Nanobody substitutions against a DUF3617 family protein

The target is a DUF3617 family protein from Sphingomonadales: MTHWIALPIALLALLAVPGHTQNPQPGAMPALATVEPGQWFLKSRTSASGNRSVCVQDVRALLQVVHGTAACNRFVIANSARETTVHYTCPGSGHGRTTIKVETARLIQIESQGIVKQEPFAVEFEARRTGECKVAARAALR

The starting nanobody binder, numbered sequentially along its chain: DVQLQASGGGSVQAGGSLRLSCVASQNIFRHNVMGWYRQVPGSQRERVALIFDGYTDYAGSVEGRFTISRDNAKNSIYLQMNNLKPEDSAVYYCRAVGRPDYWGQGTQVTVSS

Backbone model:
């Protein structure tokens, strides 16, 4: 009964893996780690009326532009150094699948399709970082 | 040019079933959202069912009675319609959502009481 002596301690070492930037845990998106936060202009590939400018504090918000600030659950379908494809579900508000292709830290391609509030959508953007976000979006309106 | 061909409509007694089919020509694989819509004369088309990556969305009036499905290898979607009611009578159109947006020609469904 003495041949197992130190085995319990090895299991505790597995518990010491906290989250890191660039960590290898499931759902990591290395392509987005290179993308700079800030003010972004999204140019629609099909219609100028679809153009929009957004303040991006967390670059993962670019995965769900059509659903905006809705609380969504994300599932990474495909992942590489320069590209990620994510399926996301937003309870009560629909679903989407977004592919982001990173060309540079300030230039990305976004393709997203899905359902928002029971209506289908299909959008494609060339997104470029244009500068810093405005502080306190409700303030001063600069 | 892509064509959507809807079929499987017809006349049925209330409580009956029909299965609609919609087949697309080649080059539809980028249209991830597909669906069925219906229209009665004098009204706008209304959403019946959508399918996206195996996820489905139904109008409240058909939920539990209709089932949408998709077979990508055949460029096809289907609508199984069970427990049909007279208010389900309409022209049914399939749609492939995207750029460009494609619509089928429609198939008539008539439910008699």

All structures and outcomes here come from computation, not from an assay.

1. Scoring V97->W suggests far poorer binding than the starting design. Binder V97, in CDR3, rests against target P120, and with tryptophan there the complex cannot be modelled reliably. The large indole may not fit where the compact valine does. The starting design remains the running best.

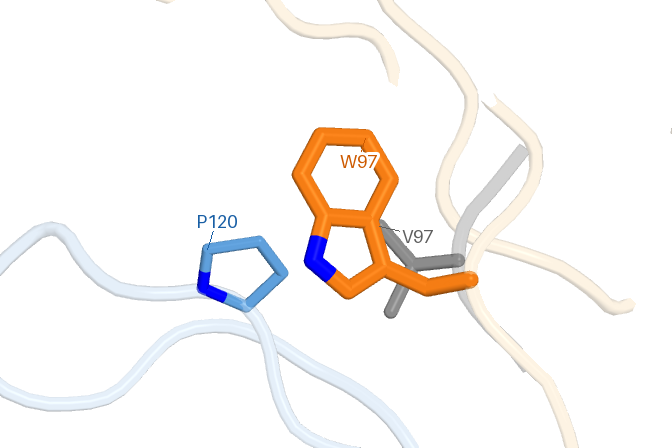
V97->W beside target P120, with the old side chain gray, the new one orange and the target's residues blue. In every panel, a dashed line is a polar contact in that particular model; the discussion ignores those that don't recur across predictions.

2. The predicted affinity conferred by F52->V/Y55->H trails that of the running best by a wide margin. In CDR2, F52 lies across target H95, G96, R97, Q113 and G114, while Y55 touches target H87 and H95. The variant has no dependable placement. Shrinking both residues may remove too much contact surface, but their effects cannot be separated.

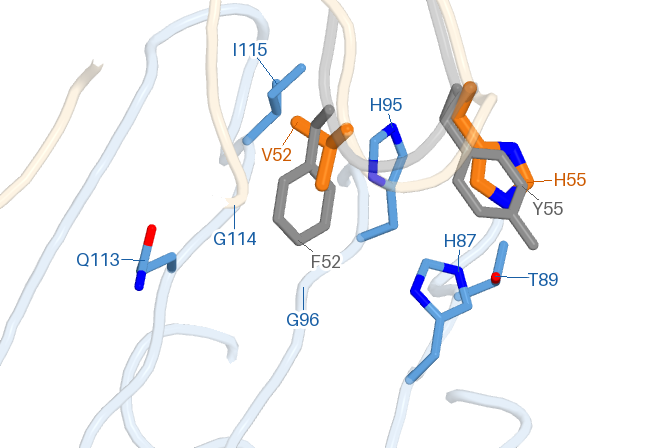
F52->V/Y55->H with target H87, H95, G96, Q113 and G114.

3. The F52->H variant looks, in prediction, like a better binder than the running best. Histidine gives up contact with target G96 and R97 but still meets H95, Q113 and G114, and adds a hydrogen bond to H95. Binder Y55 also gains a hydrogen bond to target H87. A ring that can both pack and hydrogen-bond seems to suit this polar patch. The substitution is carried forward.

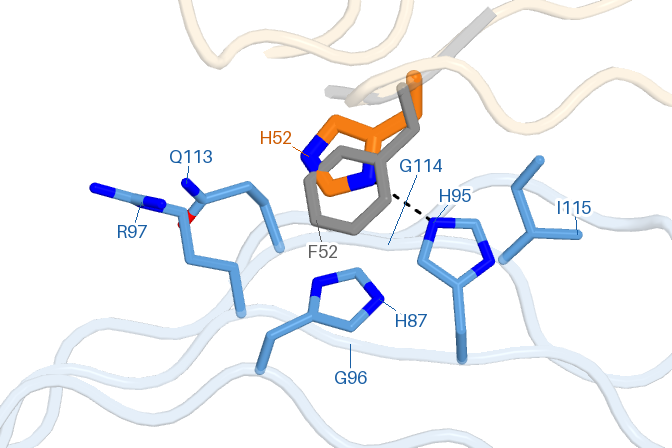
F52->H among target H95, G96, R97, Q113 and G114.

4. Binding-wise, the L50->V/R99->T variant is predicted to be impaired. In CDR2, the shorter residue 50 keeps target I115 but no longer reaches P120, and binder H52 loses Q113. In CDR3, T99 keeps arginine's contact with target T46, adds A122 and hydrogen-bonds to E124. The lost packing may outweigh these gains, though neither substitution is tested alone.

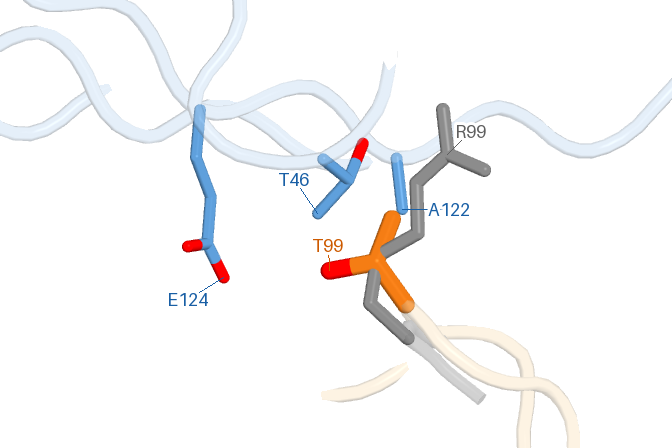
R99->T near target T46, A122 and E124.

5. Against the target, the H52->F/Y55->K variant is expected to perform worse than the running best. Phenylalanine recovers its broad contact but forfeits the hydrogen bond to target H95. K55 touches H95 and hydrogen-bonds to target T89, while binder D53 takes over tyrosine's contacts with H87. Undoing the favorable histidine probably contributes, leaving lysine's share unclear.

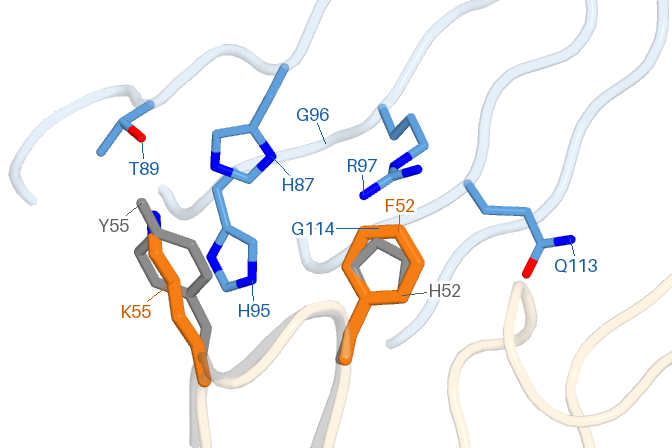
H52->F/Y55->K with target H87, T89, H95 and R97.

6. After V97->E, the binder is predicted to hold the target far more loosely than the running best does. Valine's contact with target P120 gives way to an uncertain complex. A carboxylate is a poor partner for a proline ring, and together with the tryptophan result this suggests a preference for a compact, nonpolar side chain.

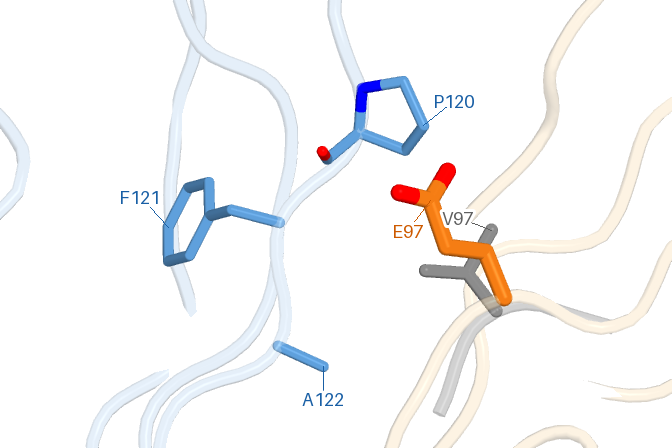
V97->E, laid onto the earlier design's pose, near target P120, F121 and A122.

7. Scoring R99->K suggests poorer binding to the target. Lysine retains both the positive charge and the contact with target T46, so the contacts do not explain the decline. R99 stays.

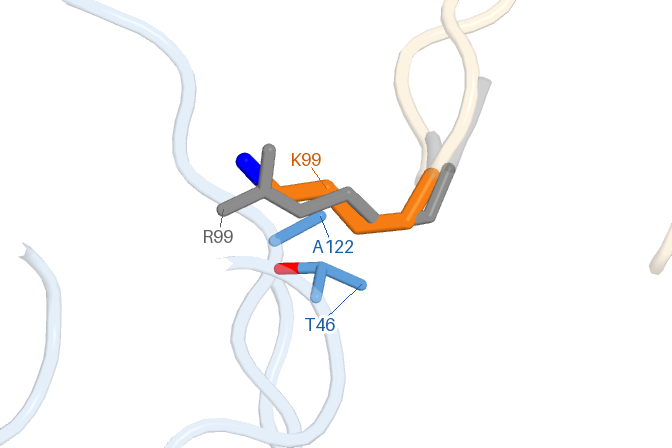
R99->K beside target T46 and A122.

8. The computed affinity conferred by H52->N/D53->S roughly equals that of the running best. N52 leaves target H95 and G114 and hydrogen-bonds to the Q113 backbone. S53 still touches target R97, without aspartate's salt bridge, and binder R99 loses T46. Meanwhile binder R30, in CDR1, gains a salt bridge to target E111 and a backbone hydrogen bond to Q113. These gains may offset the losses, and the pair is not kept.

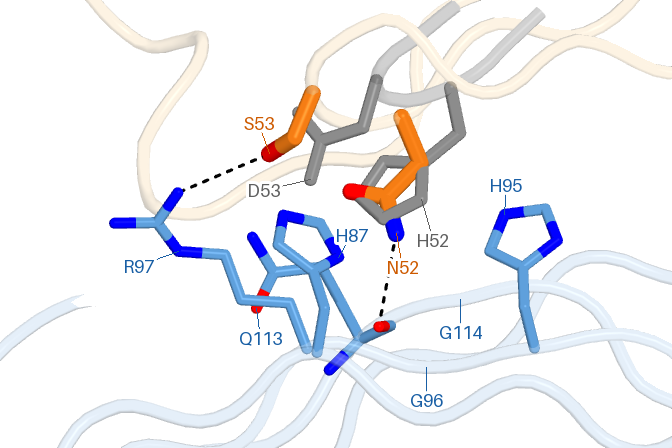
H52->N/D53->S with target H95, R97, Q113 and G114.

9. The Y55->S variant is modelled as a much worse binder than the running best. Tyrosine lies against target H87, T89 and H95 and hydrogen-bonds to H87, whereas serine yields no trustworthy complex. Its hydroxyl sits close to the backbone and probably cannot stand in for those contacts.

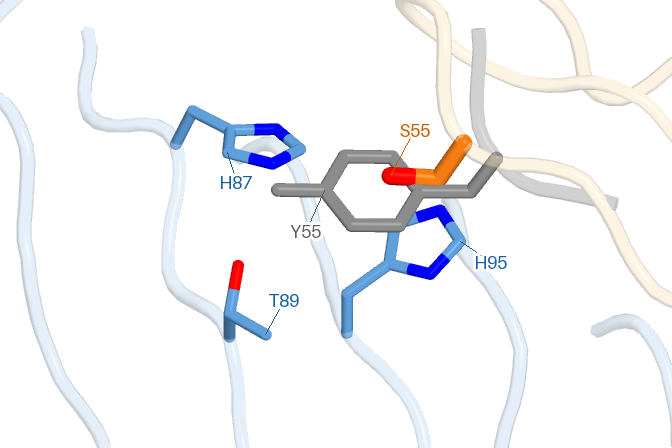
Y55->S facing target H87, T89 and H95.

10. In predicted binding, the R99->S variant is essentially unchanged. Serine touches target T46, as arginine does, so neither length nor positive charge seems necessary here at this stage. Why serine is tolerated when lysine is not remains unexplained. The running best keeps R99.

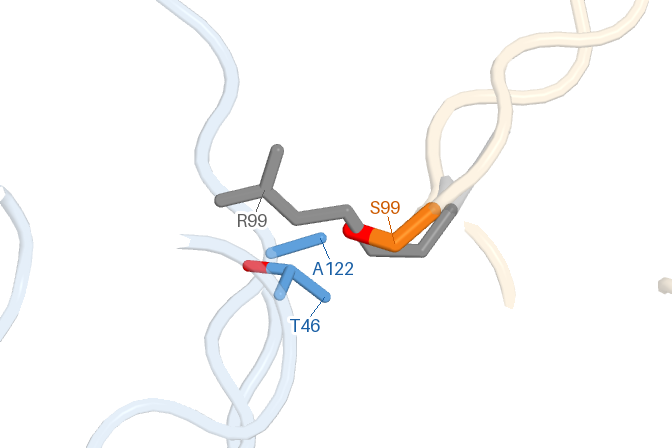
R99->S near target T46 and A122.

11. Against the target, the Y55->D variant is predicted to perform far worse than the running best. Tyrosine's hold on target H87, T89 and H95 is lost, and no reliable arrangement replaces it. A short, charged side chain may be costly to bury against this patch.

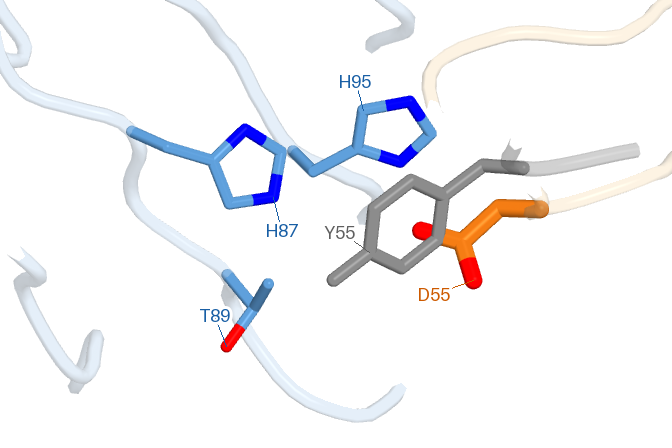
Y55->D opposite target H87, T89 and H95.

12. After R95->Y, the binder is expected to hold the target about as tightly as the running best does. Binder R95, in CDR3, only grazes target P120, whereas tyrosine packs against it, and binder V97 gains target A122. However, binder V33 and L50 lose P120, and H52 loses target Q113. Contact appears to be redistributed rather than increased, and R95 is retained.

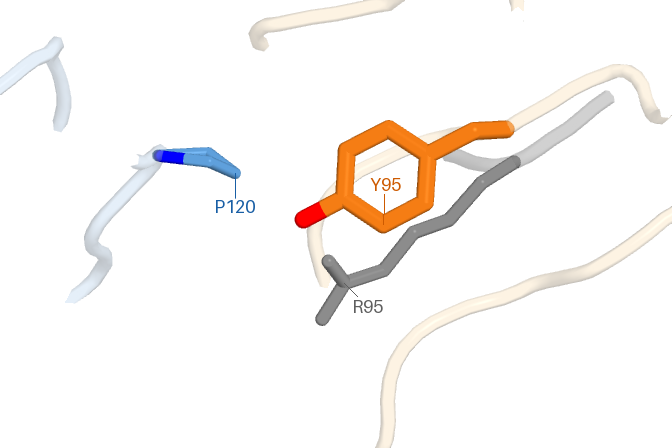
Binder R95->Y beside target P120.

13. Scoring Y55->T suggests weaker binding. Threonine keeps target H95 but loses T89 and H87, including the hydrogen bond. The decline is smaller than with serine, perhaps because the extra methyl group preserves some packing.

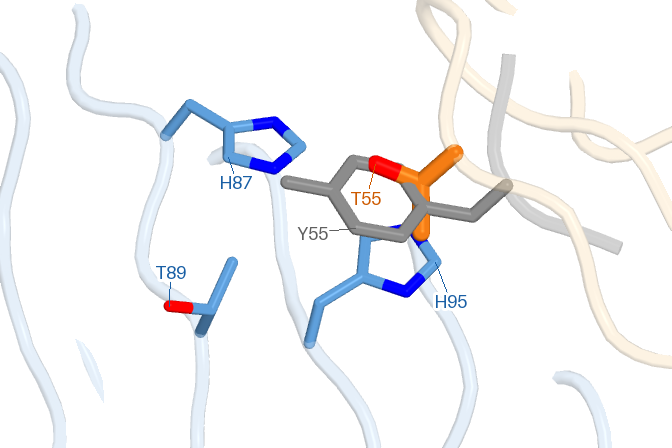
Y55->T with target H87, T89 and H95.

14. The predicted affinity conferred by R95->H falls far below that of the running best. Histidine trades arginine's faint touch on target P120 for no persistent contact, and binder H52 loses target Q113. That second loss also occurs with the tolerated tyrosine, so the contacts hardly account for so large a drop.

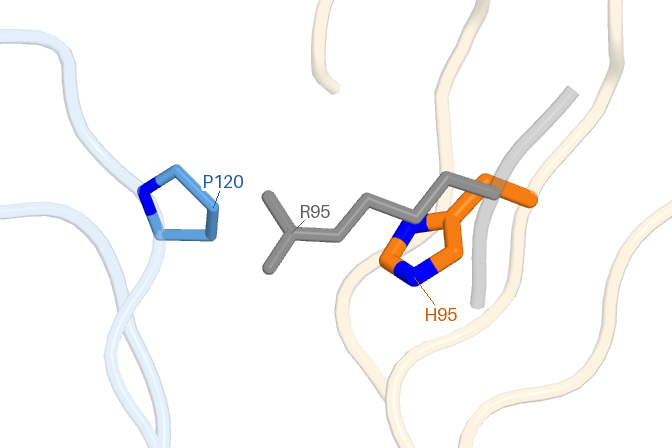
Binder R95->H near target P120.

15. The V33->N/D57->N variant looks, by computation, like a much worse binder than the running best. In CDR1, residue 33 exchanges packing against target G114 and P120 for hydrogen bonds with Q113 and the G114 backbone. In CDR2, N57 settles against target Q118, which aspartate only brushes, and binder D53 gains a hydrogen bond to target H87. The new polar contacts may not repay the loss of valine's nonpolar surface, but neither substitution is isolated.

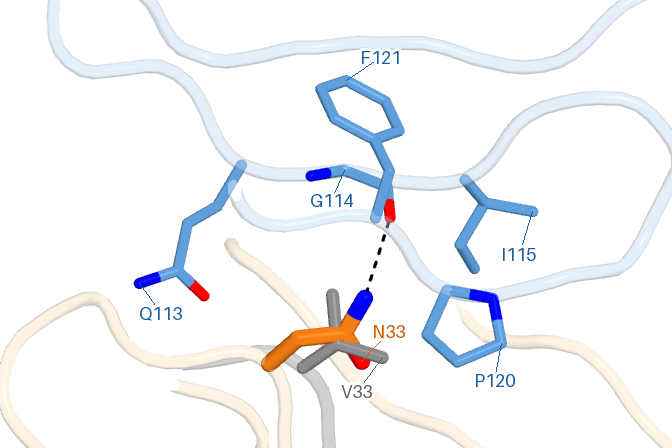
V33->N with target Q113, G114 and P120.

16. Binding-wise, the D57->V variant is predicted to be improved. Aspartate scarcely reaches target I115 and Q118, while valine packs against both. Binder R47, in the framework, also gains a salt bridge to target E119. A nonpolar group plausibly suits the isoleucine better, and removing a negative charge may ease the approach to E119. This variant becomes the running best.

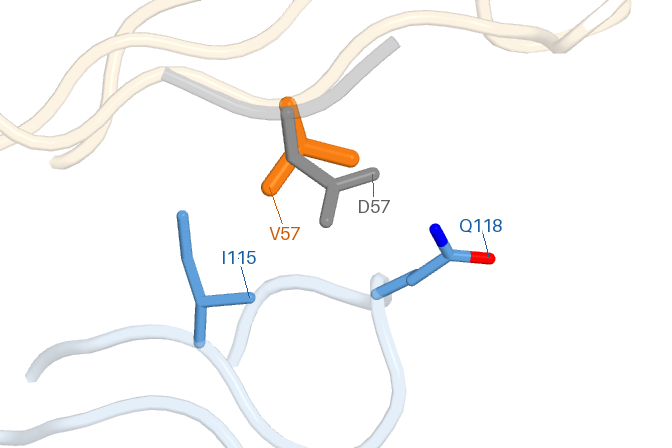
D57->V against target I115 and Q118.

17. Against the target, the H31->R variant is expected to outperform the running best. Residue 31, in CDR1, leaves target R97 and makes a backbone hydrogen bond to Q113, while binder V33 loses its own such bond and H52 gains contact with target G114. The benefit may come from a resettling of the loop, although these exchanges do not establish that. R31 is carried forward.

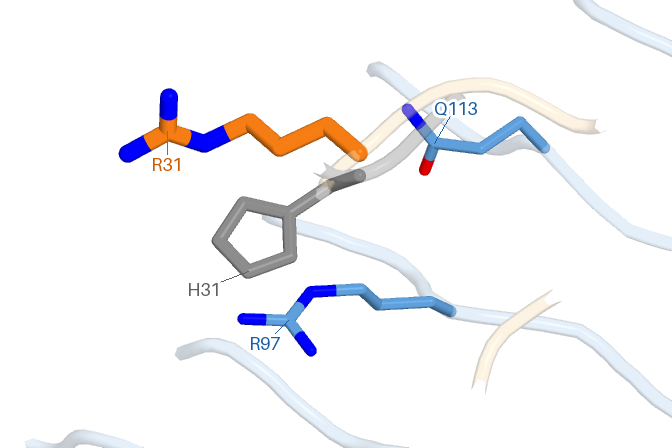
H31->R near target R97 and Q113.

18. After Y55->N/P100->R, the binder is predicted to hold the target more tightly than the running best does. N55 keeps target H95 but gives up H87 and T89, and residue 100, in CDR3, makes no lasting contact before or after. Binder H52 gains a backbone hydrogen bond to target H95, R31 loses its bond to Q113, and R30 comes near the like-charged target R97. The contacts leave the gain largely unexplained, and neither substitution can be credited alone. Both are kept.

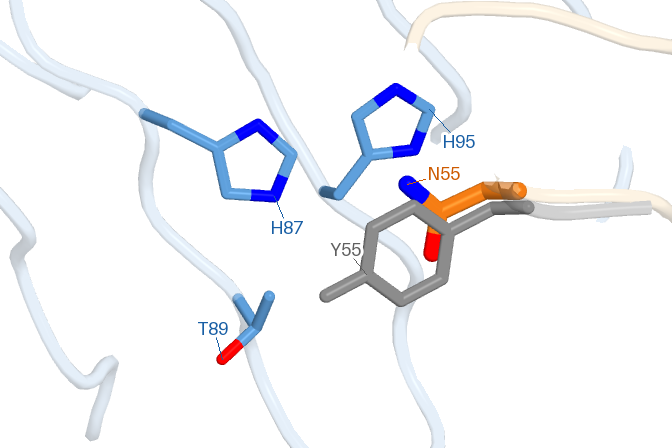
Y55->N beside target H87, T89 and H95.

The best design overall carries H31->R/F52->H/Y55->N/D57->V/P100->R and is predicted to bind far better than the starting design, with a confidently modelled interface: DVQLQASGGGSVQAGGSLRLSCVASQNIFRRNVMGWYRQVPGSQRERVALIHDGNTVYAGSVEGRFTISRDNAKNSIYLQMNNLKPEDSAVYYCRAVGRRDYWGQGTQVTVSS

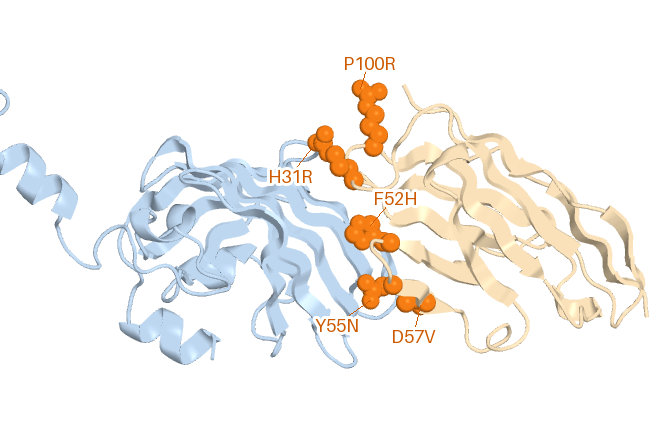
The final complex, with the target pale blue, the binder pale orange and the side chains that differ from the start as orange spheres.

The predictions favor nonpolar packing on the target strands around G114, I115 and P120, supplied by binder V33, L50, V57 and V97. Valine is preferred to aspartate at 57, and to tryptophan or glutamate at 97. The paired substitutions that shorten L50 or make V33 polar are also disfavored.

Around target H87, H95 and R97, the predictions favor polar partners: histidine at binder 52, hydrogen-bonded to H95, with D53 bonded to H87 and salt-bridged to R97, although the N52/S53 pair does about as well when tried. Position 55 is sensitive. Serine, aspartate and threonine all fall short of tyrosine, and asparagine is supported only alongside R100.

In the final model, binder R31, R47 and R99 pair with target E111, E119 and E124, respectively, and R47 also hydrogen-bonds to Q118. Positive charge alone is no guide, since position 99 tolerates serine but not lysine. At binder 95, the predictions accept arginine or tyrosine and argue strongly against histidine.